How does a binder grip a helical surface where greasy side chains lie among charged ones? Leucine, isoleucine and tryptophan offer nonpolar contact, while nearby lysines, arginines and carboxylates need water or polar partners. That is the problem posed by this site on a bacterial rubrerythrin diiron-binding domain-containing protein.

Target sequence: MPTVFTAREIAESAVEKEMKRRDFYANVTKLSTDPEMAKLFEFLTAEEDRHVATFKKLRDQVPVEEVRPEEYDADMQAYMDSVVEERLYSKIDSKDFVQNAIEAKDVFRLAIALEKDAILFFWEFLPYVNDKDKKLVRTLIDEEKGHIRLLWKMKQELGQ

Starting minibinder, 87 residues: GKERREARRKAFRAVRDVILDLVNPFLSPEDIEELKRLFKKLEKAKEPGDMREVAKEIVEVLDPIDDPDIQDEALDLVGEMLEILLQ

Every structure here is computed, and every binding outcome is inferred from those models rather than measured. Each trial mutates the binder and is compared with the parent sequence, the best design so far. Mutations are discarded unless stated otherwise.

## Trial 1

What does D63V+L75M do, in helices 3 and 4? Predicted binding is much weaker. In the parent, Asp63 forms a salt bridge with target Lys116, and Leu75 rests against target Ile119. Valine cannot keep that charge pair, and methionine is more flexible than leucine. The variant cannot be placed reliably, and either mutation could be responsible.

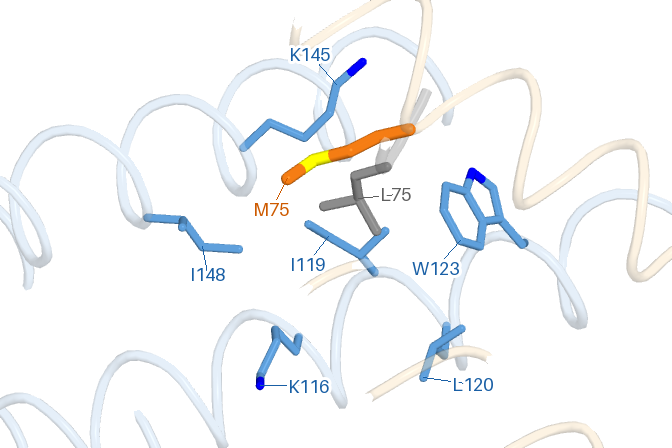
L75M near target Lys116, Ile119 and Leu120, with the old side chain gray, the new one orange and target residues blue. Each close-up shows one of several predicted models, with close polar atoms joined by dashes; the discussion ignores those that don't recur across predictions.

## Trial 2

How does L86A fare at the end of helix 4? The modelled interaction is about the same. Leu86 touches target Glu124 and Pro127, whereas alanine reaches only Pro127. The extra contact apparently adds little.

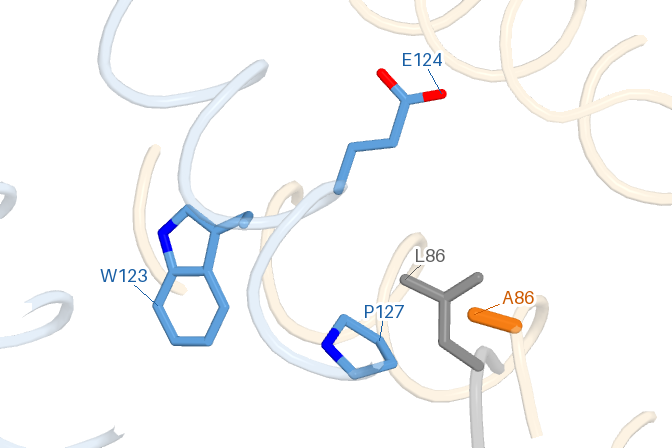
L86A beside target Trp123, Glu124 and Pro127.

## Trial 3

What follows from G49A in helix 3? Predicted binding hardly changes. The backbone hydrogen bond from Gly49 to target Glu124 gives way to contact between alanine and target Tyr79, perhaps an even trade.

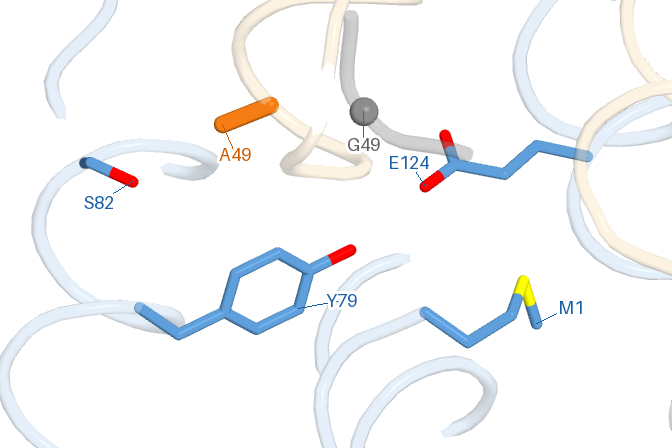
G49A near target Tyr79, Ser82 and Glu124.

## Trial 4

And G49K, at the same position? The modelled interaction again holds steady. Lysine loses glycine's backbone hydrogen bond and only grazes target Ser82 and Glu124. Its charge finds no firm partner, and the bond appears dispensable.

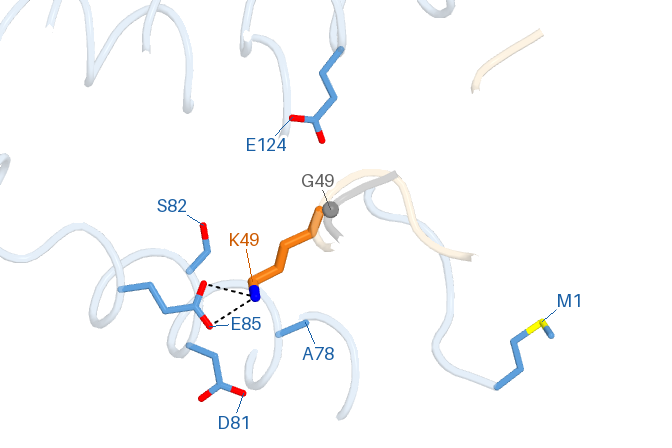
G49K near target Asp81, Ser82, Glu85 and Glu124.

## Trial 5

What is the effect of P68K in helix 4? Predicted binding becomes far weaker. Pro68 lies against target Trp152, but the lysine variant has no dependable docked position. A long, positive side chain may be unwelcome so close to target Arg149.

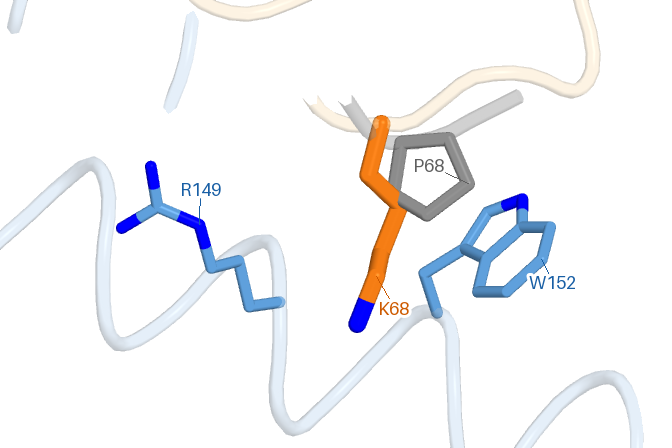
P68K beside target Arg149 and Trp152.

## Trial 6

How does L75I compare in helix 4? Predicted binding stays roughly level. Isoleucine retains leucine's contact with target Ile119 and also reaches target Leu120. This nonpolar patch seems to accept either branching pattern in a side chain of this size.

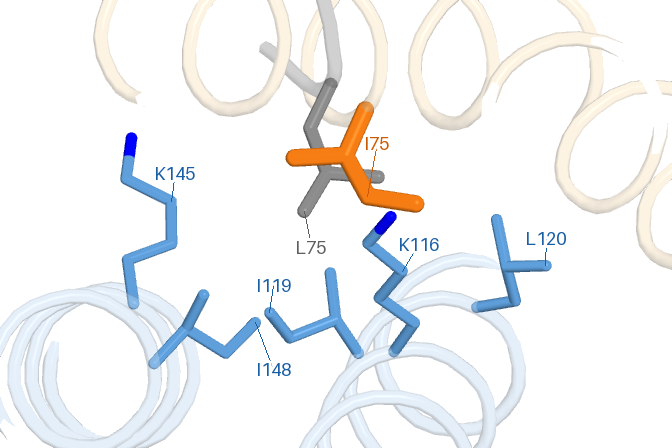
L75I near target Lys116, Ile119, Leu120 and Ile148.

## Trial 7

What happens with P68V in helix 4? The modelled interaction gets stronger, and this variant becomes the parent sequence. Valine, like proline, sits against target Trp152, which binder Gln71 now touches too. Meanwhile, binder Asp66 loses its hydrogen bond to that tryptophan, and binder Val59 and Asp72 lose packing against target Leu120 and Lys145, respectively. Valine's branched hydrocarbon may fit the ring better, though the contacts alone do not settle why.

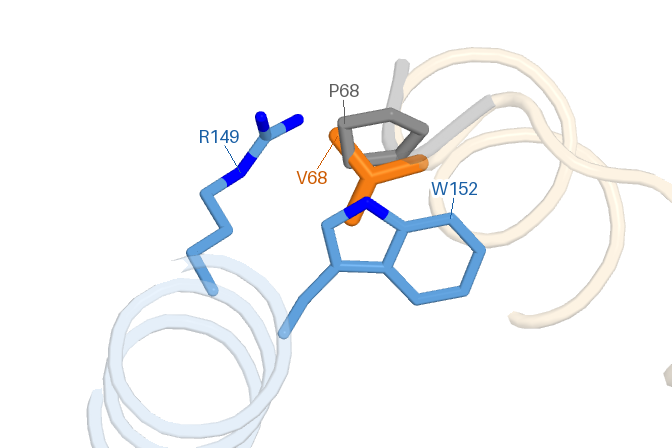
P68V beside target Arg149 and Trp152.

## Trial 8

What does L75A do in helix 4? Predicted binding is much weaker. In the current parent, Leu75 covers target Ile119 and Leu120; with alanine, no trustworthy complex emerges. Since isoleucine is tolerated, the likely requirement is enough hydrocarbon to fill this space.

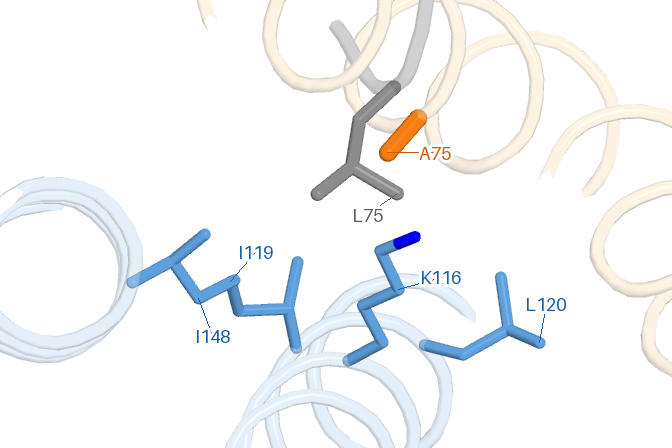
L75A near target Lys116, Ile119, Leu120 and Ile148.

## Trial 9

How does Q71S+D76N fare in helix 4? The modelled interaction gets weaker. Gln71 hydrogen-bonds to target Lys116 and touches target Trp152, while the shorter serine makes no lasting contact. Neutral Asn76 replaces aspartate's salt bridge to target Lys145 with a hydrogen bond. Binder Val59 regains contact with target Leu120, evidently without compensating. Either mutation, or both, could explain the decline.

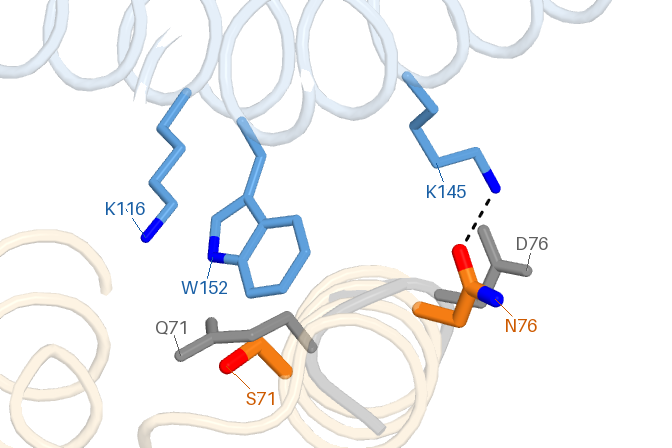
Q71S+D76N near target Lys116, Lys145 and Trp152.

## Trial 10

What comes of V59W+D63W in helix 3? Predicted binding turns far weaker. The parent meets target Lys116 through packing by Val59 and a salt bridge from Asp63. The variant's placement is uncertain. Crowding by the large rings and loss of the charge pair are both plausible causes.

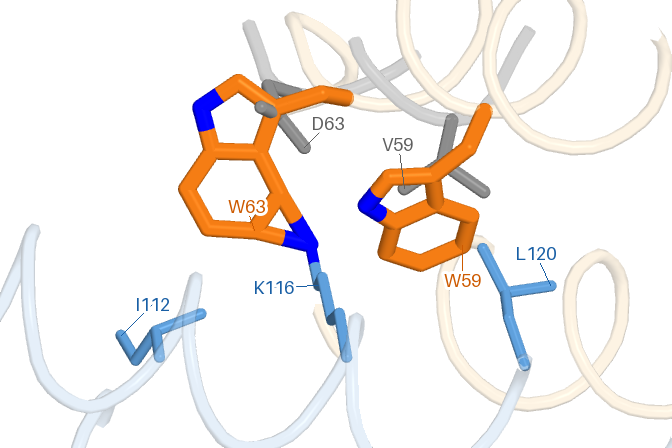
V59W+D63W near target Ile112, Lys116 and Leu120.

## Trial 11

What does R52I do in helix 3? The modelled interaction is essentially unchanged. Arg52 forms salt bridges with target Glu86, Asp117 and Glu124 and touches target Leu120 and Phe121, but lies near the positive target Lys17. Isoleucine keeps only a packing contact with Glu124. Binder Gly49 and Ala55 also lose contacts, while binder Val68 reaches target Arg149 and binder Lys56 now approaches Lys17. The contacts do not explain why so much loss costs so little.

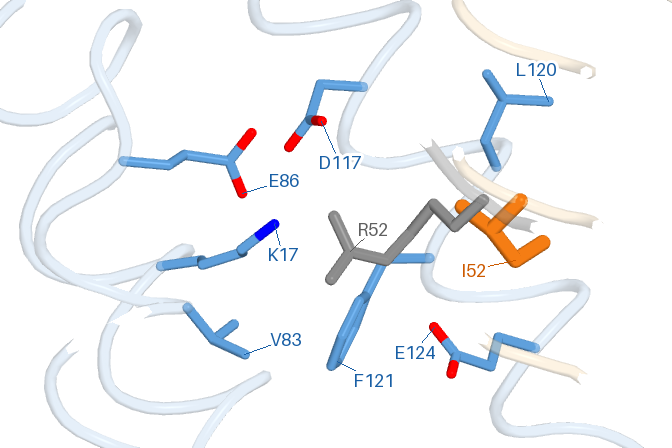
R52I near target Lys17, Glu86, Asp117, Phe121 and Glu124.

## Trial 12

How does L75G+E83W perform in helix 4? Predicted binding is much weaker, and no reliable arrangement is found. Glycine removes the side chain covering target Ile119 and Leu120. Tryptophan replaces Glu83, which touches target Trp123 and pairs with target Arg138. Given the L75A result, glycine could suffice to explain this, so the tryptophan cannot be judged.

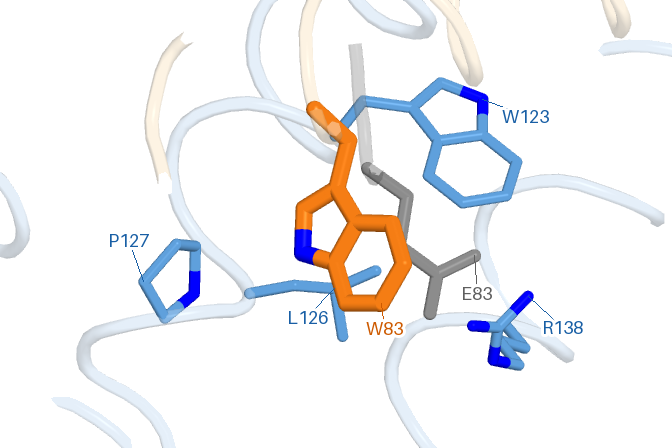
E83W near target Trp123, Leu126, Pro127 and Arg138.

## Trial 13

What is the result of Q71K in helix 4? The modelled interaction gets far weaker. Glutamine hydrogen-bonds to target Lys116 and leans on target Trp152, whereas the lysine variant cannot be docked with confidence. Placing a positive charge beside Lys116 probably causes repulsion.

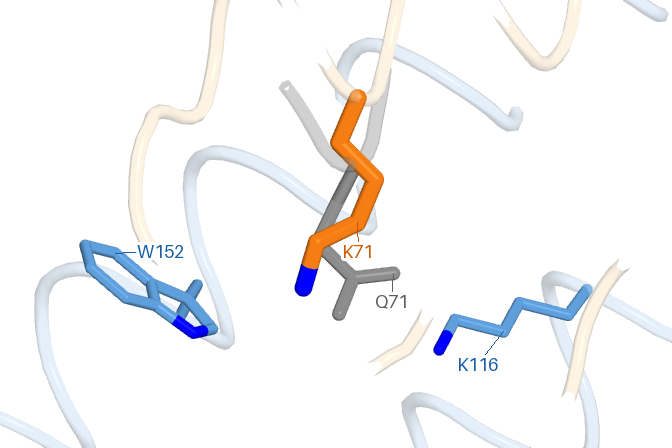
Q71K beside target Lys116 and Trp152.

## Trial 14

What about V68A in helix 4? Predicted binding is weaker. Valine rests on target Trp152, but alanine only brushes it and target Arg149. New contact between binder Asp66 and the tryptophan does not make up the difference. Alongside proline and lysine, this suggests a preference for a compact nonpolar side chain large enough to reach the ring.

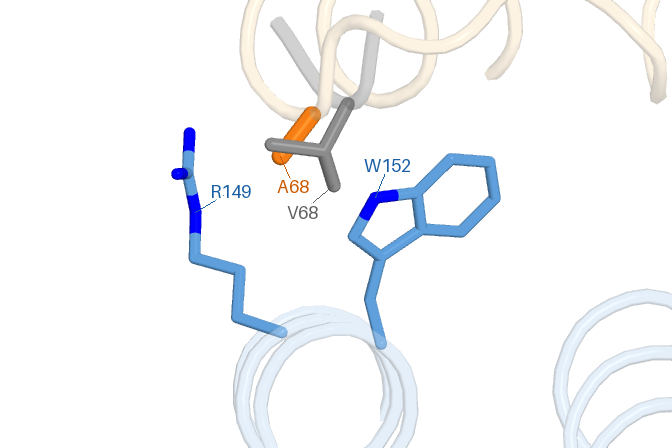
V68A beside target Arg149 and Trp152.

## Trial 15

What does G49A+E83M do, in helices 3 and 4? Predicted binding is stronger, and both mutations enter the parent sequence. Ala49 again exchanges the hydrogen bond to target Glu124 for contact with target Tyr79. Met83 gives up the salt bridge to target Arg138 but extends from target Trp123 across Leu126 and Pro127, a surface suited to its flexible nonpolar chain.

Elsewhere, binder Pro48 meets target Tyr79 and binder Val68 meets target Arg149. Binder Arg52 and Ala55 lose nonpolar contacts, and binder Glu47 nears the like-charged target Asp75. G49A alone made little difference in an earlier parent, which points toward methionine, but E83M is not tested alone.

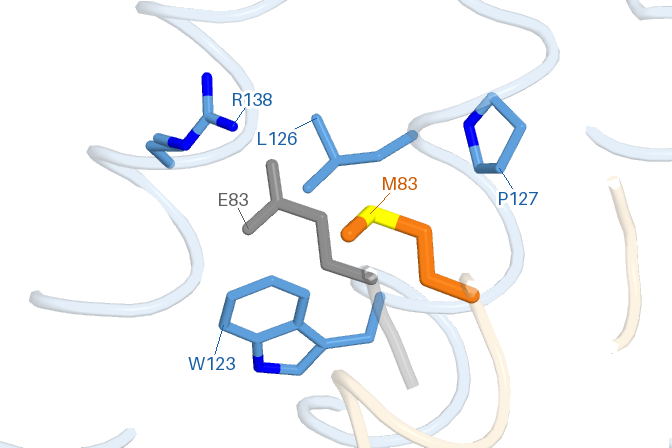
E83M near target Trp123, Leu126, Pro127 and Arg138.

## Trial 16

How does D72V fare in helix 4? The modelled interaction gets stronger, and the mutation joins the parent sequence. Asp72 forms salt bridges with target Lys145 and Arg149. Valine instead nestles against both and reaches target Ile148. Lysine and arginine have hydrocarbon stems, and covering these along with the isoleucine plausibly outweighs the lost charge pairs.

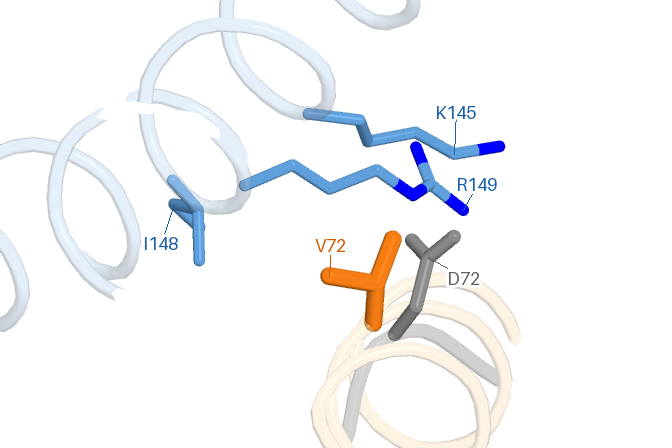
D72V beside target Lys145, Ile148 and Arg149.

## Trial 17

What follows from E6R in helix 1? Predicted binding is about the same. Neither glutamate nor arginine makes a persistent target contact here, so the charge reversal probably lies too far away to matter.

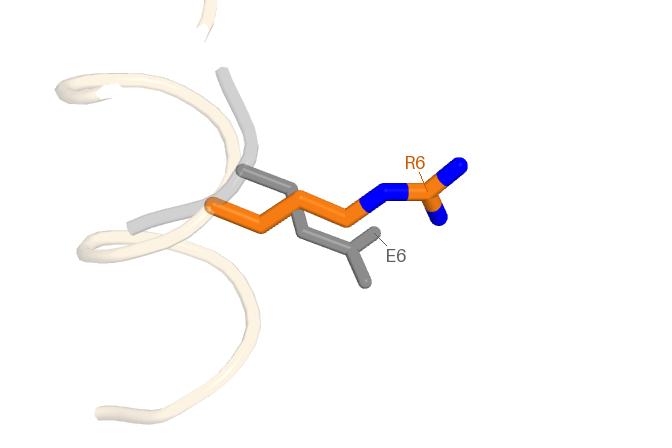
E6R, with no target residue close enough to be drawn.

## Trial 18

What does Q71T+Q87R do, in helix 4 and the terminal loop? The modelled interaction shows little change. Thr71 drops glutamine's hydrogen bond to target Lys116 but touches target Trp152, perhaps an adequate substitute. Arg87 lies against target Pro127, as glutamine does. Opposing effects of the two mutations cannot be excluded.

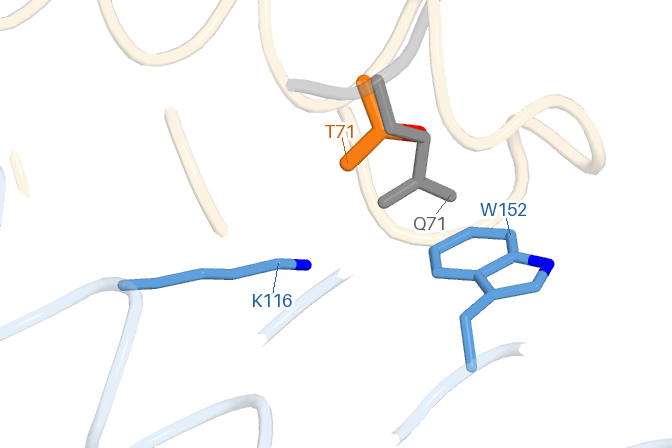
Q71T beside target Lys116 and Trp152.

## What this target wants

The best design overall carries G49A+P68V+D72V+E83M, and its predicted binding is much stronger than that of the starting design.

Final sequence: GKERREARRKAFRAVRDVILDLVNPFLSPEDIEELKRLFKKLEKAKEPADMREVAKEIVEVLDPIDDVDIQVEALDLVGEMLMILLQ

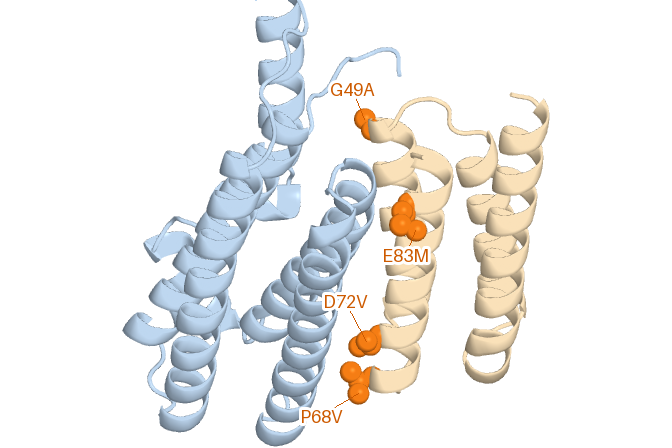
The final complex, with the target pale blue, the binder pale orange and side chains that differ from the start as orange spheres.

The predictions favor a nonpolar stripe along binder helix 4. It has valine at 68 against target Trp152, valine at 72 against target Ile148 and its charged neighbours, and leucine or isoleucine at 75 over target Ile119 and Leu120. Methionine at 83 extends it across target Trp123, Leu126 and Pro127, although its support comes from a paired change.

Polar partners flank the stripe in the final model. Binder Asp63 and Gln71 meet target Lys116, binder Asp69 pairs with target Arg149, and binder Asp76 pairs with target Lys145. Keeping these aspartates is prudent, but their individual contributions are not isolated. Binder positions 6, 49, 52 and 86 tolerate the substitutions tried.

The predictions argue against lysine at binder positions 68 and 71, beside the target's positive charges, against shrinking 68 or 75 to alanine, and against paired tryptophans at 59 and 63.